Designing a minibinder for a bacterial HTH hxlR-type domain-containing protein

Target sequence: MEVMGGKWKSCIIQELSLGAKRPSELHRLFEEASPRVINQQLKELEMHGIVKKKIFSELPPHSEYSITETGKSLLPIIEQLEEWGDHFRPTMKKLLDMEDEIQS

Starting binder, the first lead: MSKKERFDSAMAEIRDDLERFILAYGEAVRNPGSEGLKAYLDELEKLLGSFISNLKIMEEVLKSGGLSEEEAKSFESKIEAFEKLRDEVKSLKQ

The predicted pose of the binder on its target:
């Protein structure tokens, strides 16, 4: 299922931990969200010090986002949730199968 | 509510708490002080509590369907780890 209600922050943080990226690169990675939504998420993360924006003053100007040290310190929590999801995939399948069998 | 719907709801709660925690953490680092630290620890405690609660719900749902020993150990290990972390967060708030 699609992530709802602007819940892209953890995904953006994980991608930026792999290296600085332009907004257009993130738009391509997260096609299910509109560019406007992704840009709004980036703005919020920047305002709270999780990512930083660097503007290259060449013509035409362009920008890149990178993770800050504060953002890097969040990765252990995000990675724990991702590890749990990987563990849970077979259990999720069992849950769906069990719903059909455990009617009594 | 179906088991799938309960699982999806639990995951949505965790993701929502994570989003709020991310912002609170950033604010606490940007504006250090007792109010910022308290807000960060409050949101971290909420996130851990939500995660623990949802793991326990999932374990209970699977009990009737025959959870393997490996799966049971995995759930118990994750619950214990997050409970320990939440206890540490609670002690930091005192």
């Amino acid at each position: 299922m699609e992530v709802m209600g602007g819940k892209w922050k953890s995904c953006i943080i994980q991608e930026l931990s792999l290296g600085a990226k332009r907004p257009s690169e993130l738009h391509r990675l997260f096609e299910e969200a509109s560019p406007r939504v992704i840009n709004q998420q980036l703005k919020e993360l920047e305002m709270h010090g999780i990512v930083k924006k660097k503007i290259f003053s060449e013509l035409p100007p362009h920008s890149e986002y990178s993770i800050t040290e504060t953002g890097k310190s969040l990765l252990p929590i995000i990675e724990q949730l991702e590890e749990w999801g990987d563990h849970f995939r077979p259990t999720m399948k069992k849950l769906l199968d069990m719903e059909d069998e455990i009617q009594s | 509510m179906s088991k799938k719907e309960r699982f999806d709801s639990a995951m949505a709660e965790i993701r929502d708490d994570l989003e709020r925690f991310i912002l609170a953490y950033g604010e606490a680092v940007r504006n250090p002080g007792s109010e910022g630290l308290k807000a960060y620890l409050d949101e971290l405690e909420k996130l851990l509590g939500s995660f623990i609660s949802n793991l326990k719900i999932m374990e209970e749902v699977l009990k009737s369907g025959g959870l393997s020993e490996e799966e049971a150990k995995s759930f118990e290990s994750k619950i214990e780890a997050f409970e320990k972390l939440r206890d540490e967060v609670k002690s930091l708030k005192q």

Nothing here is measured: every structure and every change in binding is a model's prediction.

1. Binder I22, in helix 1, rests against target S10, I13 and L74. True or false: I22D is expected to cost some binding. True, predicted binding is lost, and the variant finds no reliable placement. Aspartate probably brings a charge into a largely nonpolar patch that cannot compensate for it.

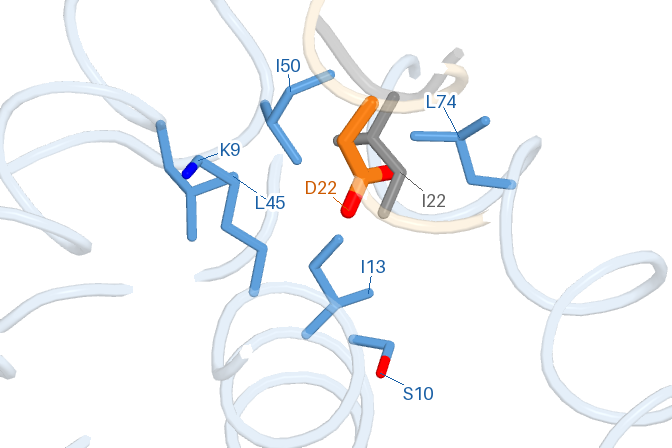
I22D overlaid on the earlier pose near target S10, I13 and L74, with the old side chain gray, the new orange and target residues blue. The close-ups each come from a single predicted structure, whose polar contacts are dashed; only those that persist from model to model count as bonds in the text.

2. Binder E19, also in helix 1, touches target K7 and holds K9 through a salt bridge and a hydrogen bond to its backbone. How would E19Y change engagement? Predicted engagement weakens, leaving the pose uncertain. A bulky ring may be unable to reach that backbone as a slim polar side chain does.

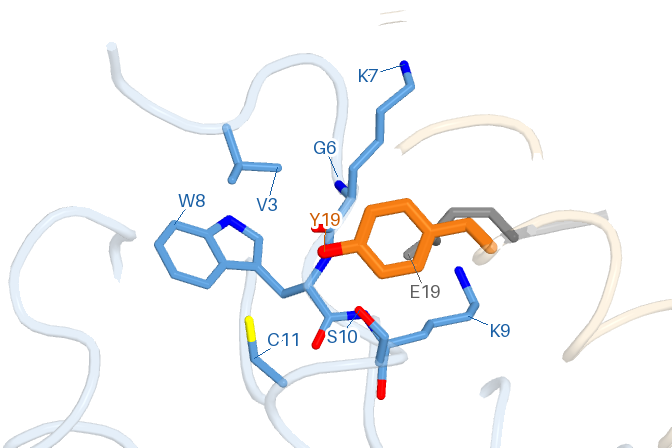
E19Y overlaid on the earlier pose near target K7 and K9.

3. Binder S2, at the start of helix 1, has no lasting contact with the target. Up, down or flat: what does S2V do to predicted binding? Flat. Valine also stays clear, which probably explains the indifference, although binder R15 and F75 pick up target K7 and W84.

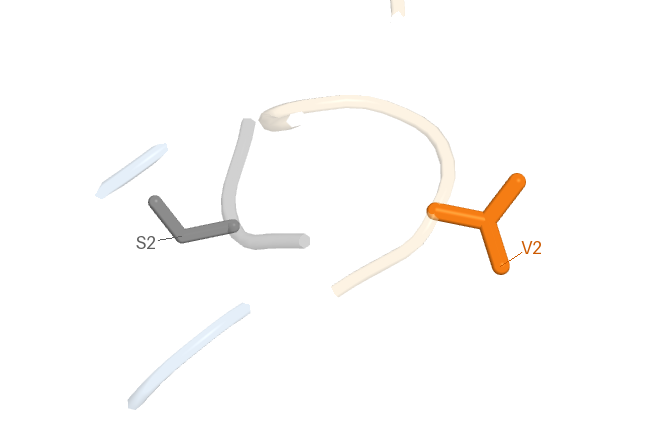
S2V, with the old binder overlaid on the new pose and no target residue near enough to draw.

4. Binder K4 touches target L96, G26 grazes H48, I50 and T70, and L62 meets L95. Does K4Y/G26F/L62T make the binder stick better? No, predicted binding worsens, and no dependable pose emerges. Phenylalanine may crowd a space that only glycine fits, but the three swaps cannot be judged separately.

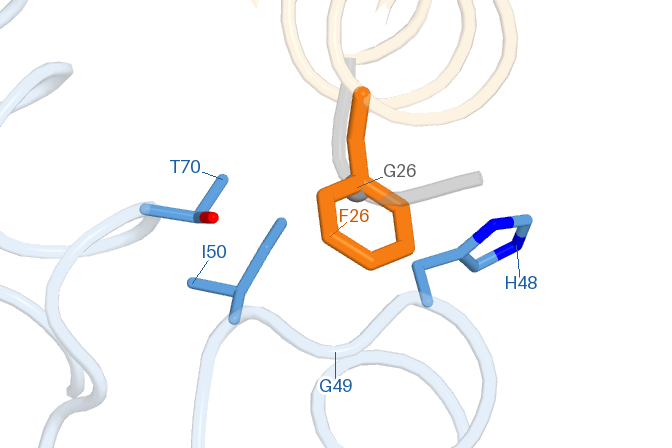
G26F near target H48, I50 and T70.

5. Binder F21 lies on target L74, L23 lies on K9 and H48, and E71 just reaches T91. How does F21L/L23F/E71I alter recognition? Predicted recognition worsens, with the binder's placement in doubt. Shrinking one helix 1 side chain while enlarging another may spoil the fit, though no swap is isolated.

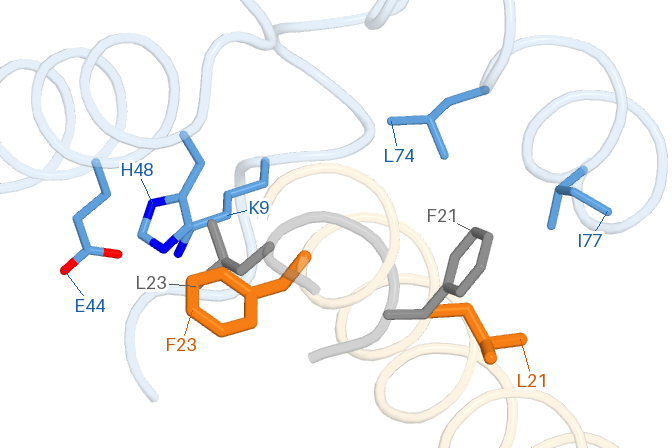
L23F and F21L overlaid on the earlier pose near target K9, H48 and L74.

6. Binder F7 contacts target M92, I22 contacts S10, I13 and L74, and L55 contacts W84 and F88. True or false: F7Y/I22H/L55K is expected to cost some binding. True, predicted binding falls, and the model cannot settle on a pose. All three swaps add polarity against a largely greasy surface, so any could contribute.

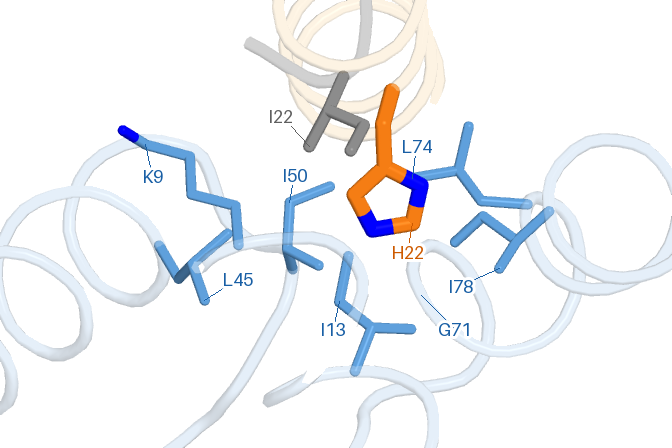
I22H overlaid on the earlier pose near target I13, I50 and L74.

7. Binder R30, late in helix 1, leans on target H48 and hydrogen-bonds to the backbone of M47. How would R30Q change engagement? Predicted engagement strengthens, and this variant becomes the current lead. Glutamine keeps H48 but gives up the hydrogen bond, while binder F75 and K78 gain target W84. The shorter, neutral side chain may let the whole binder seat better.

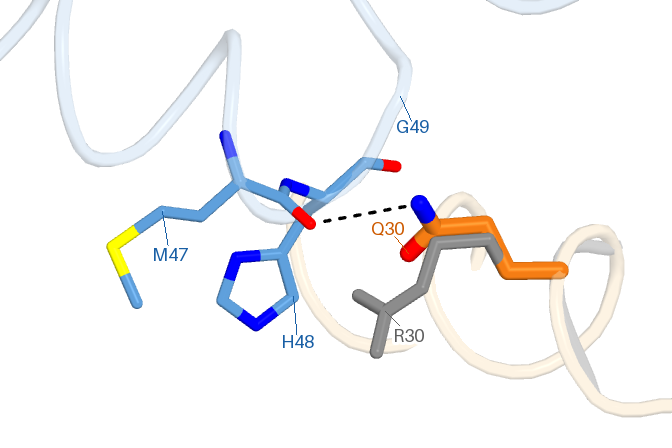
R30Q near target M47 and H48.

8. Binder R15, in helix 1, only skims target E2 and K7. Up, down or flat: where does R15T send predicted binding? Flat. Threonine settles against target K7 while binder K3 loses target E99, perhaps an even trade at the edges of the interface.

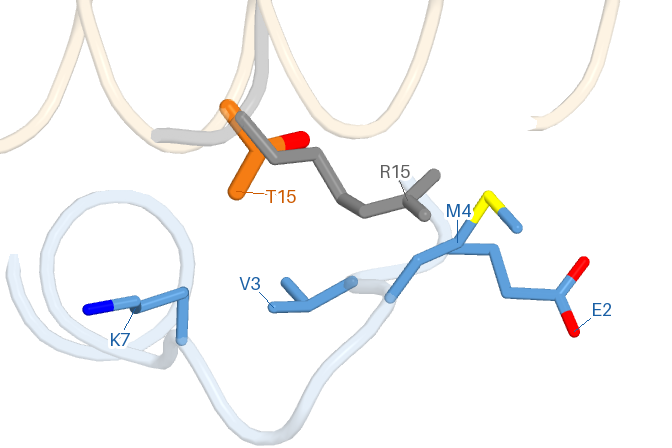
R15T near target E2 and K7.

9. Binder F51, in helix 2, sits against target L81. Does F51M make the binder stick better? No, predicted binding stays roughly where it was. Methionine covers the same leucine, suggesting that a sizeable nonpolar side chain suffices without a ring.

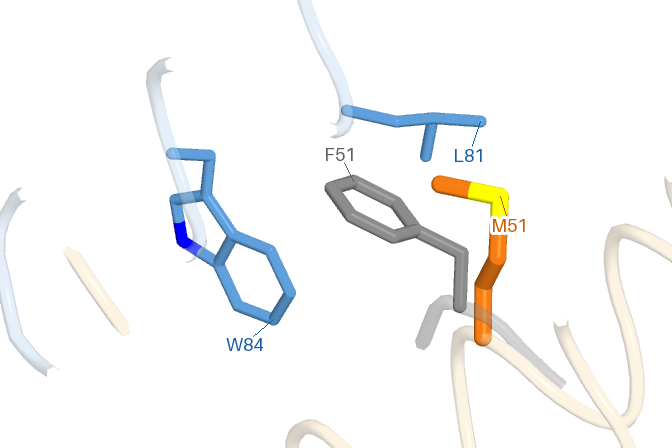
F51M near target L81 and W84.

10. Binder F75, in helix 3, presses on target W84 and F88. How does F75L alter recognition? Predicted recognition is essentially unchanged. Leucine hardly reaches either ring, and binder L55 and M58 also lose W84. The contacts do not explain why this costs so little.

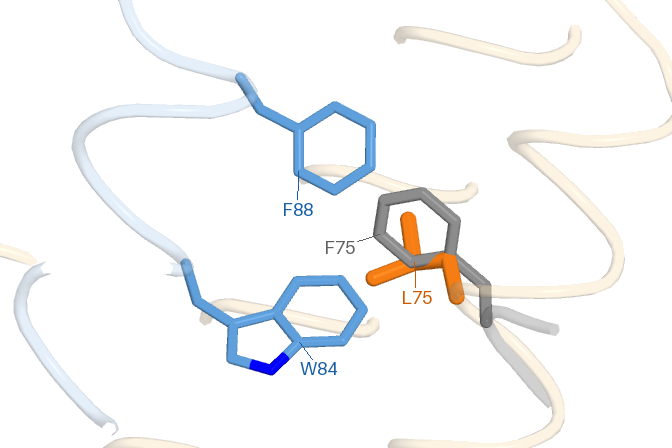
F75L near target W84 and F88.

11. Binder E27, in helix 1, merely brushes target H48. True or false: E27L is expected to cost some binding. False; predicted binding rises, and the swap joins R30Q in the current lead. Leucine packs against H48, probably suiting the ring's face better than a carboxylate does. Farther off, binder I14 gains target L81, and binder L67 and E71 gain target F88.

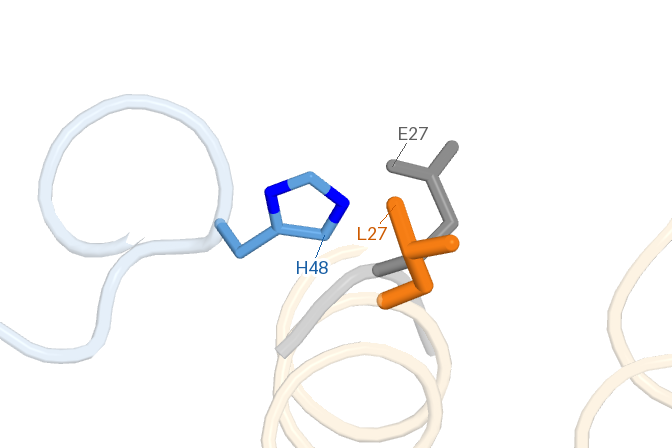
E27L near target H48.

12. In the current lead, binder R15 lightly touches target M1 and E82. How would R15N change engagement? Predicted engagement weakens sharply. Asparagine only grazes target V3. Binder I14, L27 and F82 lose target L81, H48 and I77 respectively, though other contacts form. Since threonine was tolerated in the earlier lead, losing arginine is an incomplete explanation; asparagine's poor fit to helices may contribute.

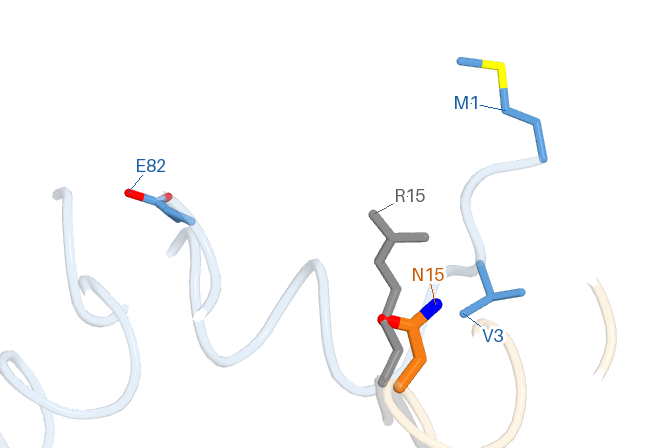
R15N near target M1, V3 and E82.

13. Binder M1 and M11 now make no steady target contact, while E19 retains its grip on target K7 and K9. Up, down or flat: what does M1S/M11K/E19Q do to predicted binding? Up, and all three swaps enter the current lead. Binder S1 just reaches target L96 and E99, and K11 just reaches G85. Binder Q19 hydrogen-bonds to target S10 and the backbones of G6 and K9, while the salt bridges from positions 16 and 19 disappear. An amide both donates and accepts hydrogen bonds, which plausibly suits this site, but no variant tests E19Q alone.

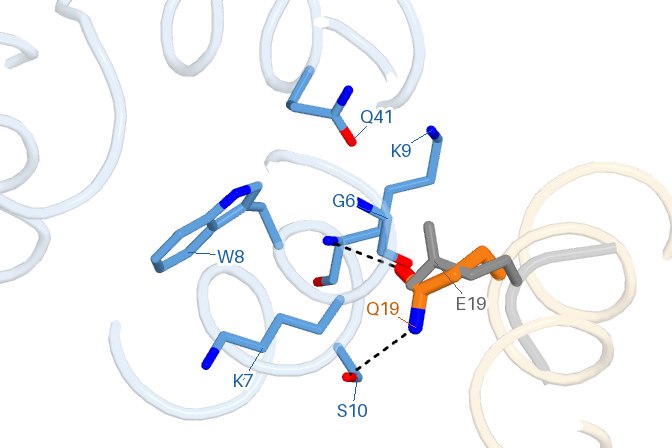
E19Q near target G6, K7, K9 and S10.

14. Binder L62, in helix 2, now rests on target F88 and T91. Does L62F make the binder stick better? No, predicted binding holds about level. The ring meets target F88 and M92, but binder L55 loses target W84 and binder F75 loses F88, so the added bulk may simply redistribute the packing.

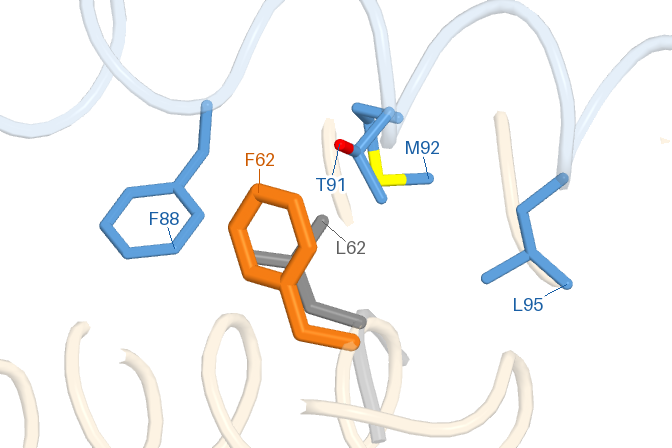
L62F near target F88, T91 and M92.

15. Binder F82, in helix 3, covers target I77, Q80 and L81. How does F82M alter recognition? Predicted recognition hardly changes. Methionine keeps Q80 and L81, and binder A81 gains Q80, perhaps offsetting the loss of I77.

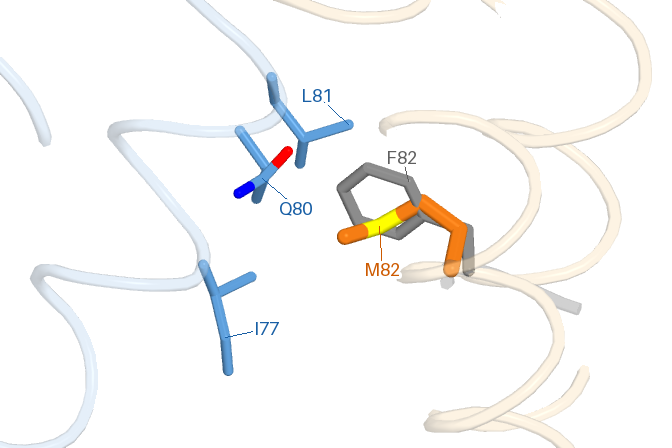
F82M near target I77, Q80 and L81.

16. Binder L55, in helix 2, lies against target W84. True or false: L55Y is expected to cost some binding. True, predicted binding drops. Yet tyrosine touches both target W84 and L81, and binder I22 gains target I78. Contacts alone do not account for the drop; a hydroxyl buried in nonpolar surroundings might.

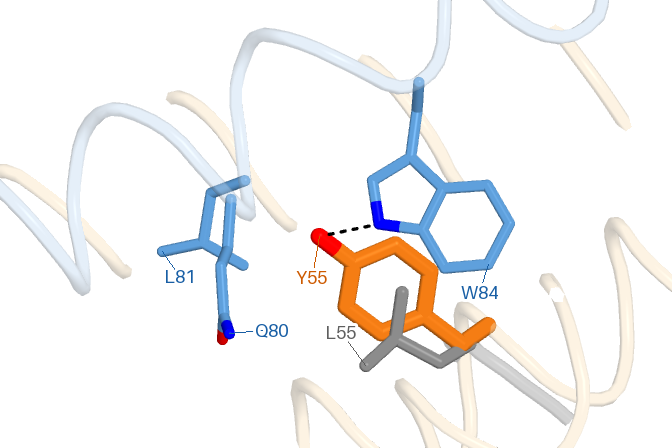
L55Y near target L81 and W84.

17. Binder F51 contacts target L81, L62 contacts F88 and T91, and F82 contacts I77, Q80 and L81. How would F51L/L62V/F82S change engagement? Predicted engagement weakens greatly. Binder L51 reaches target L81 and W84, but V62 only skims M92 and L95, and S82 loses steady contact. Despite some gains elsewhere, binder K4, I14 and L18 shed contacts too. Shrinking three side chains together probably hollows out the hydrophobic interface, though their shares are unknown.

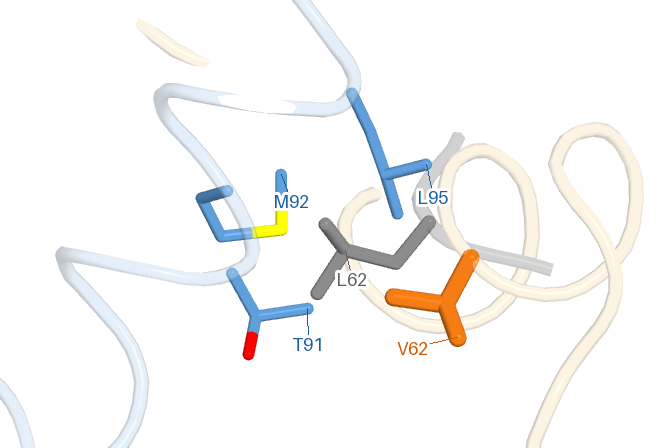
L62V near target T91, M92 and L95, with the old binder overlaid on the new pose.

18. Binder K78, in helix 3, lies along target Q80 and W84 and hydrogen-bonds to Q80. Up, down or flat: where does K78W send predicted binding? Down, by a wide margin. Tryptophan keeps W84 but loses Q80. Some distant contacts form, but binder Q19 loses its bond to target S10, and binder F51 loses target L81. A rigid ring probably cannot replace lysine's flexible stem and polar tip without shifting the binder.

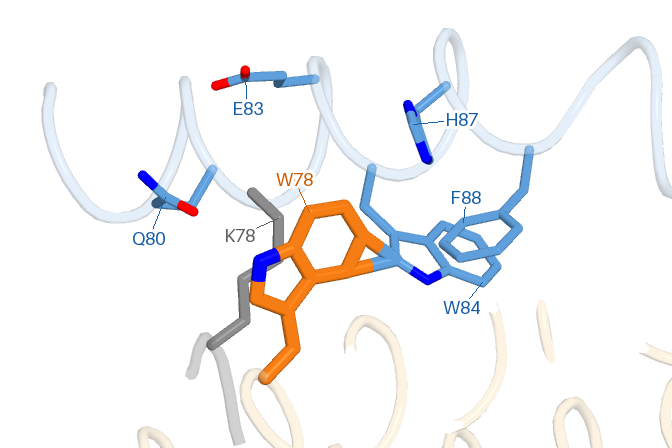
K78W near target Q80 and W84.

The best design overall is variant 13, carrying M1S/M11K/E19Q/E27L/R30Q. It has a confidently modelled interface and is predicted to bind far better than the starting binder.

Final sequence: SSKKERFDSAKAEIRDDLQRFILAYGLAVQNPGSEGLKAYLDELEKLLGSFISNLKIMEEVLKSGGLSEEEAKSFESKIEAFEKLRDEVKSLKQ

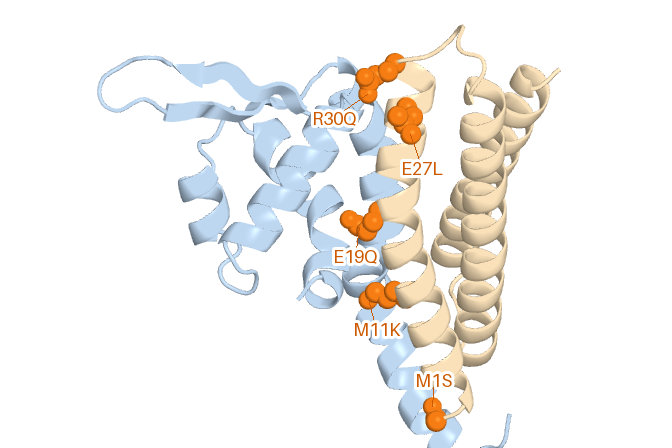
The final complex, with the target pale blue, the binder pale orange and side chains changed from the start as orange spheres.

What does this target want? The predictions favor broad hydrophobic cover of its helices. Binder I14, L18, F21, I22 and Y25 cover target I13, L74, I77, I78 and L81, while binder F51, L55, L62, F75 and F82 span I77 to T91. Methionine is tolerated at 51 or 82, phenylalanine at 62 and leucine at 75. Beside target H48, the predictions prefer leucine at binder position 27 and glutamine at 30.

They also favor slim polar side chains at two binder positions: glutamine at 19, tested only alongside other swaps, for target S10 and the G6 and K9 backbones, and lysine at 78 for target Q80. They argue against aspartate at 22, asparagine at 15, tyrosine at 19 or 55, tryptophan at 78, and shrinking 51, 62 and 82 together.